A tryptophan displayed on a helix is the most distinctive residue of this site on a STAS/SEC14 domain-containing protein from Hymenobacter. Around it lie polar helical residues, a loop, and a strand carrying an arginine next to hydrophobic side chains. The binder is a nanobody of 113 residues.

Target sequence: MPDSIDRSLLDLQYRPDLHILTARWLRDASLPELQQAHRALQATAQAHNAFHWLMDRRRFSPNPEIAQWVAHEWLPDIARTASSHLRLASLVSPELWHLISTQPDFQEATNTALNAQQPYSVRVFMDEGEAVRWLTSS

Starting nanobody: QVQLQESGGGLVQPGGSLRLSCAASGTTLSSGLLGWYRQAPGKERELVASIWDDGGALYAESVEGRFTISRDNVKNTLYLQMNSLKPEDTAMYYCRDWSTNSWGQGTQVTVSS

Predicted complex (target, then binder):
Amino acid sequence: MPDSIDRSLLDLQYRPDLHILTARWLRDASLPELQQAHRALQATAQAHNAFHWLMDRRRFSPNPEIAQWVAHEWLPDIARTASSHLRLASLVSPELWHLISTQPDFQEATNTALNAQQPYSVRVFMDEGEAVRWLTSS
Amino acid sequence: QVQLQESGGGLVQPGGSLRLSCAASGTTLSSGLLGWYRQAPGKERELVASIWDDGGALYAESVEGRFTISRDNVKNTLYLQMNSLKPEDTAMYYCRDWSTNSWGQGTQVTVSS
Repeated sequence: MPDSIDRSLLDLQYRPDLHILTARWLRDASLPELQQAHRALQATAQAHNAFHWLMDRRRFSPNPEIAQWVAHEWLPDIARTASSHLRLASLVSPELWHLISTQPDFQEATNTALNAQQPYSVRVFMDEGEAVRWLTSS
Repeated sequence: QVQLQESGGGLVQPGGSLRLSCAASGTTLSSGLLGWYRQAPGKERELVASIWDDGGALYAESVEGRFTISRDNVKNTLYLQMNSLKPEDTAMYYCRDWSTNSWGQGTQVTVSS
């Protein structure tokens, strides 16, 4: 299990009052660094028994490699090992939503992650309050 | 095989209204994310509006306040109500089901005096 998180890359905070893990992505990094940060996020969620995550990506644009890995390896691995259903609210800028919803490099990964038949739920928001409302709804 | 069919396009004056419809044949629209895109000649296809099964919706800034996306899960139909139409809304409009990665063939909207 990773023992540290690069705080220049990922600001990770658990909200026990809401039972939400908040992950704020602060900069781009190499693929291995991004993968390591995702694994540290997953380990932190497991330690808190947290299955409702706010993923704030408004500060930086993703790349297709990490999007593919998240959709095809990371999220499925979480679903295989999770004791409860994951809800992931992805908080995005209008520019990021346009990119991941229209550009060919991202569309397959986006389609996969947003597919209603997945054993997890991913949704996209531009307003943090709406994202939190969805994460805390029954 | 999922096939989406748009309808309701046409020629309309500036300030007018149209309602677009989208239905699936051979199956139902998914319970996931659905949306409307548009493409004008020589331009990139752009997302106009999207809606989740519980009614949560997102709009492009250029159409917010004028267009309303909705879905009727009983009739298995996605709608786009387009009010206060402008010439810049002229485009081919496409519906999309993200879970099946399905698109329609499009319906033309032309806004001209």

All structures here, and all verdicts on whether a change helps, harms or maintains binding, come from computation rather than measurement. Residues are numbered sequentially along each chain, not by an antibody convention.

In the starting model, the binder's Leu33, Leu47 and Leu58 gather around that tryptophan, the target's Trp97. In CDR2, Trp52 lies against the target's Leu114 and Arg123, while Asp53 and Asp54 form salt bridges with the same arginine. CDR3 reaches along the target's helical surface to the loop at Asn115 and Ala116.

## Round 1: Arg96 to Phe

What happens when Arg96 in the binder's CDR3 becomes Phe, exchanging a positive charge for an aromatic ring?

The modelled interaction gets much stronger, and Phe96 is carried forward. The arginine makes hydrogen bonds with the target's Gln107, Asn111 and the backbone of Ser101. The phenylalanine gives these up and rests against Asn111.

Its neighbors adjust too. The binder's Trp98 gains a hydrogen bond to Asn111 as the binder's Asn101 loses its own, and both Leu33 and Trp98 draw away from the target's Trp97. These contacts alone do not explain so large a gain. One possibility is that a ring fills the space without the cost of stripping water from a charged group.

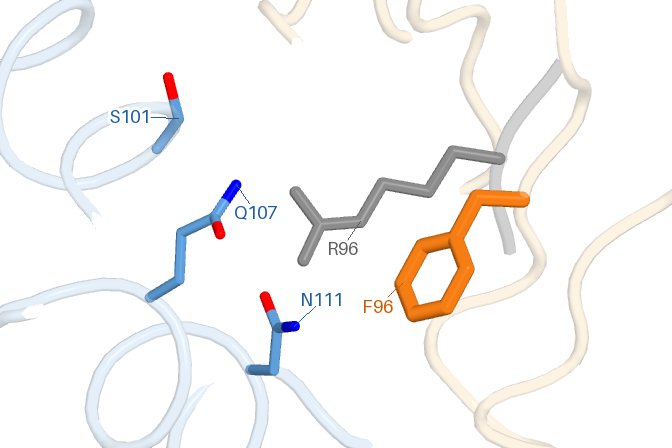
Arg96 to Phe, with the old side chain in gray, the new one in orange, and the target's Ser101, Gln107 and Asn111 in blue. Only one of the repeated predictions is pictured each time, with dashes for its possible hydrogen bonds; some don't hold up in repeat predictions, and the text doesn't count them.

## Round 2: Trp98 to His

How does the design fare when Trp98, also in CDR3, becomes His?

It ranks far lower than the best design so far, so Trp98 stays. The tryptophan lies against the target's Asn111 and Leu114 and hydrogen-bonds to Asn111. Histidine keeps that bond but leans on the target's Trp97 instead. Elsewhere, the binder's Asn101 recovers its bond to Asn111, while its Tyr37 loses a hydrogen bond to the backbone of the target's Ser101. A small, polar ring may be a poor partner for the hydrophobic surface around Leu114.

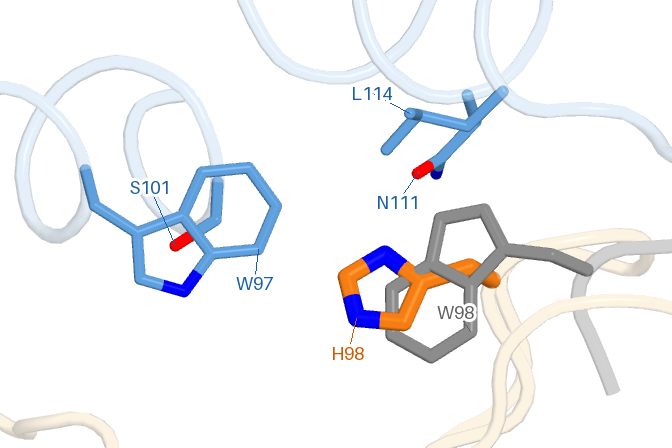
Trp98 to His, shown with the target's Trp97, Ser101, Asn111 and Leu114.

## Round 3: Phe96 to Leu

What follows if the binder's Phe96 becomes Leu, which is hydrophobic but has no ring?

The calculation strongly disfavors this replacement, and Phe96 is retained. Where phenylalanine rests on the target's Asn111, leucine only grazes Gln107. The binder's Leu33 and Tyr37 pick up packing with the target's Trp97 and Thr102, respectively, without making up the difference. Hydrophobicity alone seems insufficient here. A broad, flat ring probably covers the asparagine better than a branched side chain does.

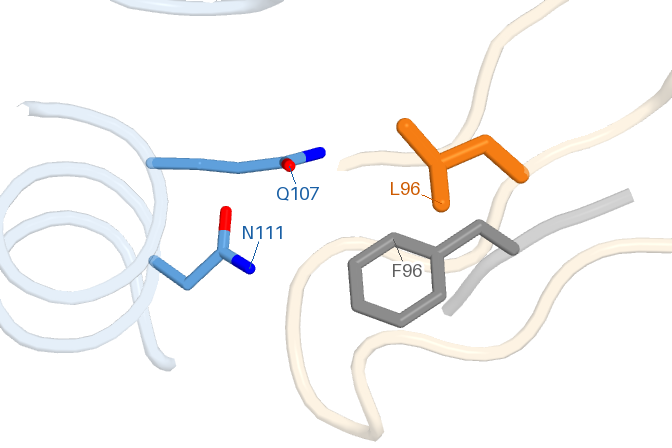
Phe96 to Leu, beside the target's Gln107 and Asn111.

## Round 4: Ser99 to Asp

What is the effect of changing Ser99 to Asp, which adds a negative charge to CDR3?

This replacement is predicted to be advantageous, and Asp99 joins Phe96 in the best design so far. Like serine, aspartate hydrogen-bonds through its backbone to the target's Asn115 and also bonds to the backbone of Ala116. In addition, it packs against Ala116. No salt bridge appears, so the benefit plausibly comes from a closer fit to the loop. Short carboxylate side chains are generally good at accepting hydrogen bonds from backbone amides.

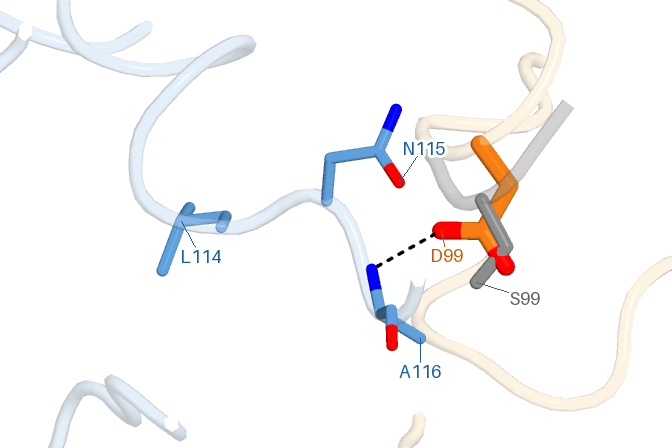
Ser99 to Asp, with the target's Leu114, Asn115 and Ala116.

## Round 5: Trp52 to Gln

How does the model respond when Trp52 in CDR2 becomes Gln?

The variant is much less likely to bind, by the model, and is set aside. Tryptophan spans the target's Leu114 and Arg123, and its wide ring suits both a hydrophobic side chain and the flat end of an arginine. The glutamine variant cannot be placed reliably on the target, so its contacts are unknown. Loss of that aromatic surface is a reasonable guess at the cause.

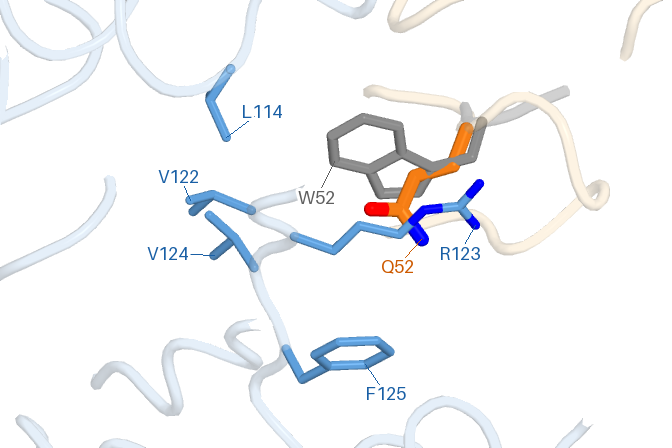
Trp52 to Gln, laid onto the earlier design's pose, with the target's Leu114 and Val122 through Phe125.

## Round 6: Leu33 to Met

What comes of changing Leu33 to Met, a longer and more flexible side chain, in CDR1?

The modelled interaction gets weaker, so Leu33 remains. In the best design so far, this leucine just brushes the target's Leu114, whereas methionine settles against Trp97. The added contact does not account for the decline, though holding a flexible chain in place may cost more than the packing returns.

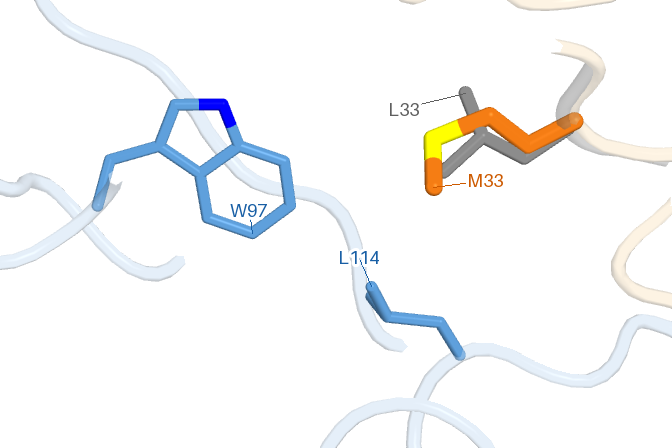
Leu33 to Met, near the target's Trp97 and Leu114.

## Round 7: Gly32 to Asp

What if the neighboring CDR1 residue, Gly32, becomes Asp?

The replacement is predicted to be very damaging, and glycine is kept. Glycine has only a glancing contact with the target's Ala116, while aspartate presses against it. Again, closer contact does not explain the result. The carboxylate may be partly buried without a partner, or it may repel the binder's Asp99, which meets the same alanine.

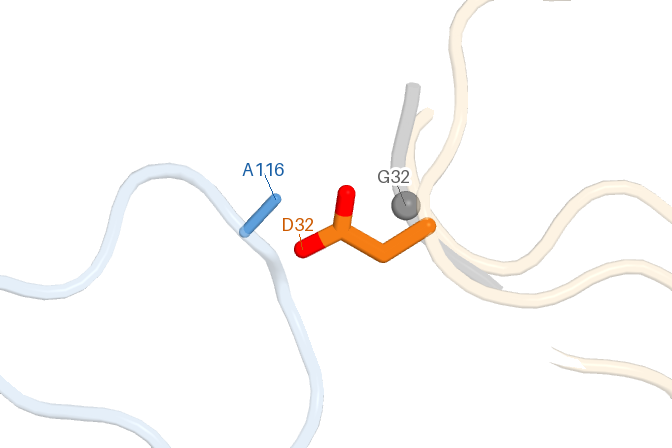
Gly32 to Asp, next to the target's Ala116.

## Round 8: Asp99 to Phe

Where does the design rank when Asp99 in CDR3 becomes Phe?

It falls far below the best design so far, which keeps Asp99. Phenylalanine preserves the backbone hydrogen bond to the target's Asn115 and lies across Ala116 and Gln117. However, it loses the bond to the backbone of Ala116 that both serine and aspartate make. This suggests that polar recognition of the loop is worth more than wider coverage.

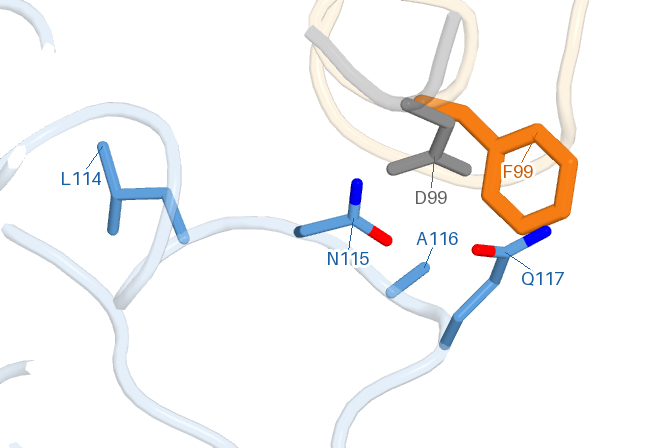
Asp99 to Phe, with the target's Leu114, Asn115, Ala116 and Gln117.

## Round 9: Asp99 to Tyr

And what if the binder's Asp99 becomes Tyr, whose ring carries a hydroxyl?

This too is heavily disfavored by the calculation, and Asp99 stays. Tyrosine covers the target's Ala116 and Gln117, but the hydrogen bonds to Asn115 and the Ala116 backbone both disappear. Its hydroxyl probably sits too far from the binder's main chain to stand in for a short polar group.

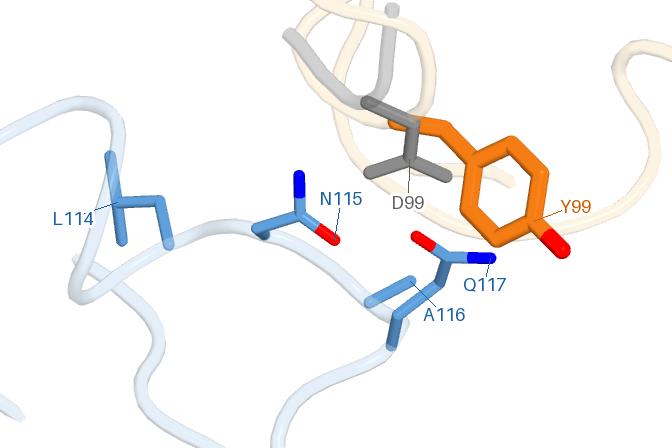
Asp99 to Tyr, alongside the target's Leu114 through Gln117.

## Round 10: Asp54 to Trp

What does changing Asp54 to Trp, a bulky aromatic residue, do in CDR2?

Predicted binding becomes much weaker, and the replacement is dropped. Aspartate forms a salt bridge with the target's Arg123, which a neutral tryptophan cannot do. The model finds no dependable arrangement for the variant, so this round cannot separate the effect of lost charge from that of added bulk.

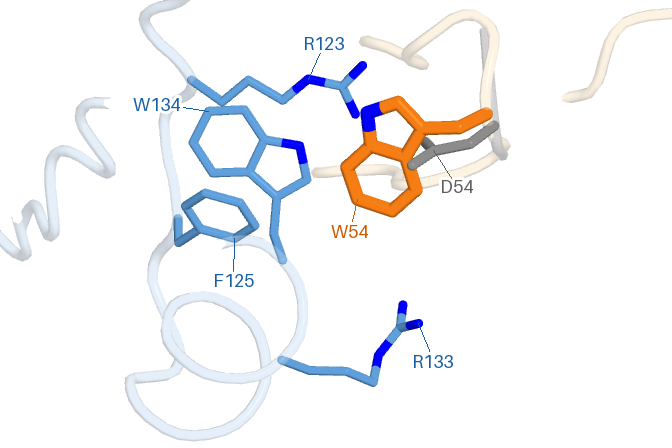
Asp54 to Trp, superimposed on the earlier design's pose, with the target's Arg123, Phe125, Arg133 and Trp134.

## Round 11: Trp98 to Ser

How is the interaction affected when Trp98 in CDR3 becomes the small, polar Ser?

The variant ranks lower, leaving the best design so far unchanged. Serine still hydrogen-bonds to the target's Asn111 but lacks the tryptophan's packing against Asn111 and Leu114. The binder's Leu33 and Tyr37 gain contact with the target's Trp97 and Thr102, respectively, and its Asp99 shifts its packing from Ala116 to Asn115. As with histidine, a hydrogen bond to Asn111 appears unable to substitute for a large nonpolar ring.

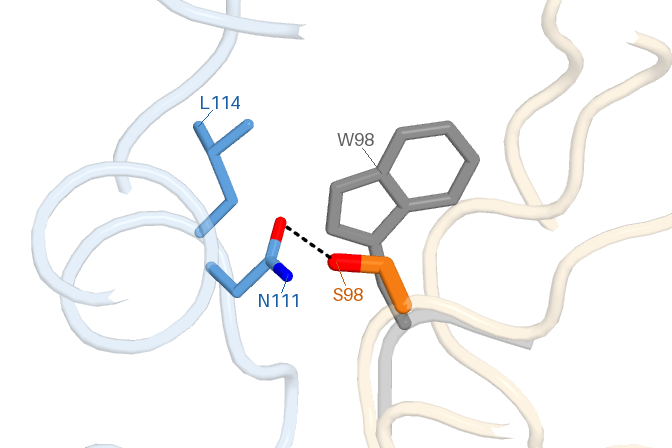
Trp98 to Ser, with the target's Asn111 and Leu114.

## Round 12: Asp54 to Gly

What is the result of changing Asp54 to Gly, giving CDR2 more backbone freedom?

By the model, this design is far less likely to bind, so Asp54 is retained. Glycine has no side chain to pair with the target's Arg123, and no trustworthy complex emerges. Excess bulk cannot be the problem this time, which points toward the missing charge, although a looser loop could also contribute.

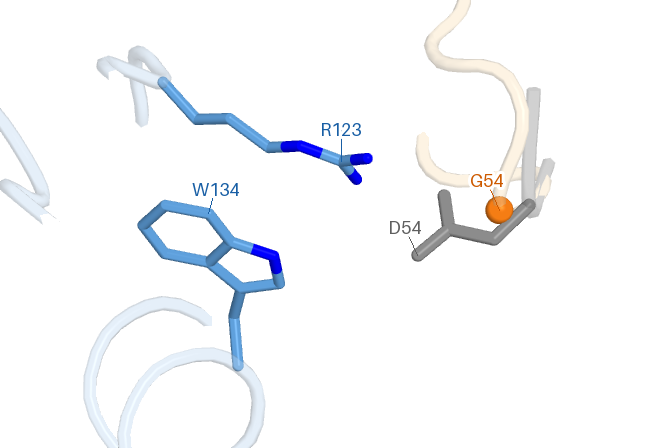
Asp54 to Gly, laid onto the earlier design's pose, with the target's Arg123 and Trp134.

## Round 13: Asp54 to Ala

How does the binder fare when Asp54 becomes Ala, which is small but less flexible than glycine?

The calculation disfavors it by a wide margin, and Asp54 again stays. Here too, the binder's position on the target is uncertain. Since large, small and flexible neutral residues all do badly, the simplest inference is that the salt bridge to the target's Arg123 matters, and that the binder's Asp53 cannot compensate.

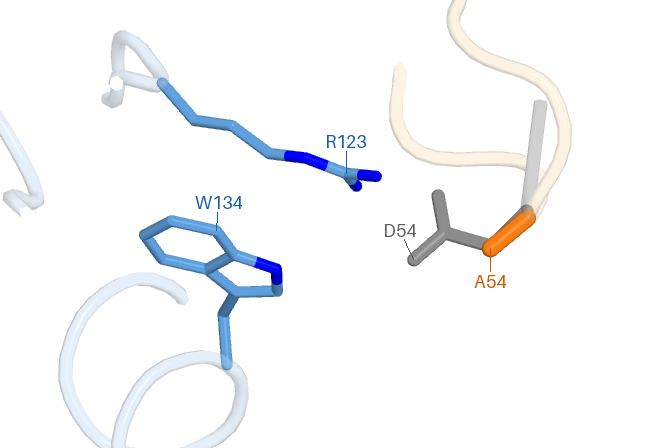
Asp54 to Ala, placed on the earlier design's pose, beside the target's Arg123 and Trp134.

## Round 14: Leu58 to Asp

What happens when Leu58 becomes Asp, giving CDR2 another acidic residue?

The modelled interaction weakens sharply, and Leu58 is kept. In the best design so far, leucine nestles among the target's Trp97, Val124, Phe125 and Met126. Aspartate reaches only Met126, and the binder's Trp52 also loses its packing with the target's Leu114. This hydrophobic patch probably offers a carboxylate little in exchange for the water it must shed.

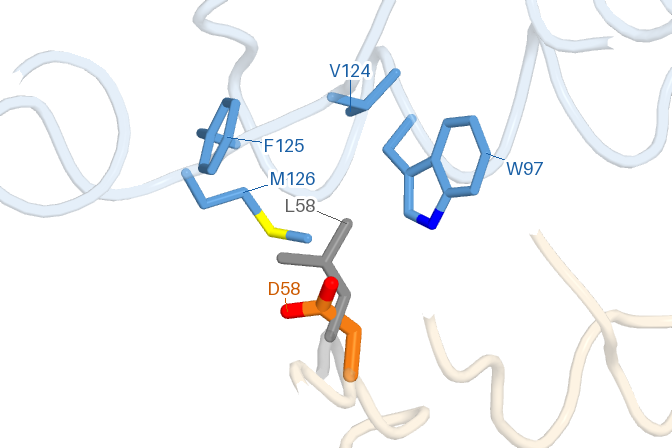
Leu58 to Asp, with the target's Trp97, Val124, Phe125 and Met126.

## Round 15: Trp98 to Phe

What follows when Trp98 in CDR3 becomes Phe, a smaller ring with no polar atom?

The replacement is favored by the calculation, and Phe98 is carried forward. Phenylalanine gives up the tryptophan's hydrogen bond to the target's Asn111 and its close packing with Asn111 and Leu114, making only light contact with Asn111 and Asn115. Meanwhile, the binder's Asp99 gains packing against Asn115.

The ring's own contacts do not explain the improvement. It may keep the nonpolar character that histidine and serine lack while letting CDR3 settle closer to the target's loop.

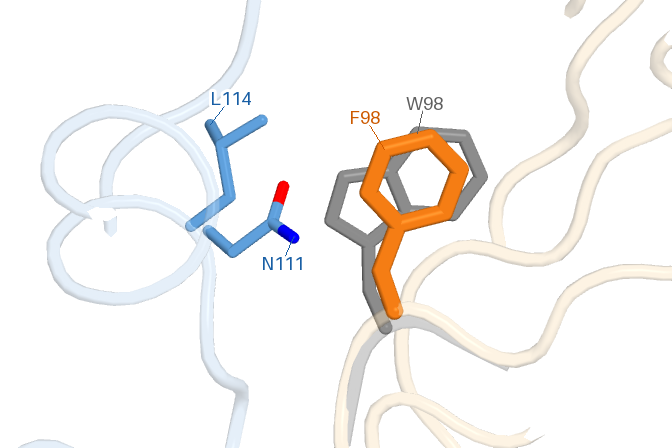
Trp98 to Phe, shown with the target's Asn111 and Leu114.

## The resulting design

The best design overall combines Arg96 to Phe, Trp98 to Phe and Ser99 to Asp, all in CDR3. It ranks far higher than the starting nanobody, and its interface is predicted with confidence.

Final nanobody: QVQLQESGGGLVQPGGSLRLSCAASGTTLSSGLLGWYRQAPGKERELVASIWDDGGALYAESVEGRFTISRDNVKNTLYLQMNSLKPEDTAMYYCFDFDTNSWGQGTQVTVSS

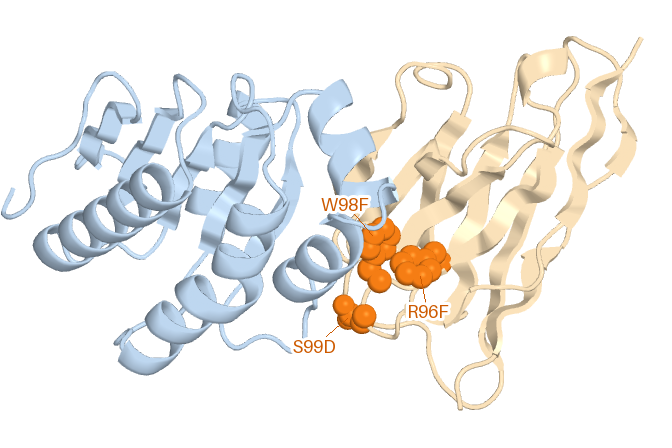
The whole final complex, with the target in pale blue, the binder in pale orange, and the changed side chains Phe96, Phe98 and Asp99 as orange spheres.

## What this target wants from a binder

The predictions favor a CDR2 that meets the target's Arg123 with both charge and aromatic surface: an acid at position 54 and tryptophan at 52. Around the target's Trp97 they favor leucine, over aspartate at binder position 58 and over methionine at 33.

In CDR3, the predictions favor phenylalanine at 96 and 98, although neither ring makes a prominent contact in the final model, so their benefit may be partly indirect. Position 99 does best with a short polar side chain that can bond to the backbone of the target's Ala116, with aspartate ahead of serine.

Other binder residues support the final modelled interface, but their preferences are untested. Asp53 pairs with the target's Arg123, Leu47 rests on Trp97, and Glu61 lies against Pro94. Hydrogen bonds link the binder's Tyr37 to the target's Ser101 and Gln107, its Glu44 to Gln103, and its Asn101 to Asn111.

The predictions argue against neutralizing binder position 54, putting aspartate at 32 or 58, placing large rings at 99, using leucine or arginine at 96, or exchanging the aromatic residues at 52 and 98 for smaller polar ones.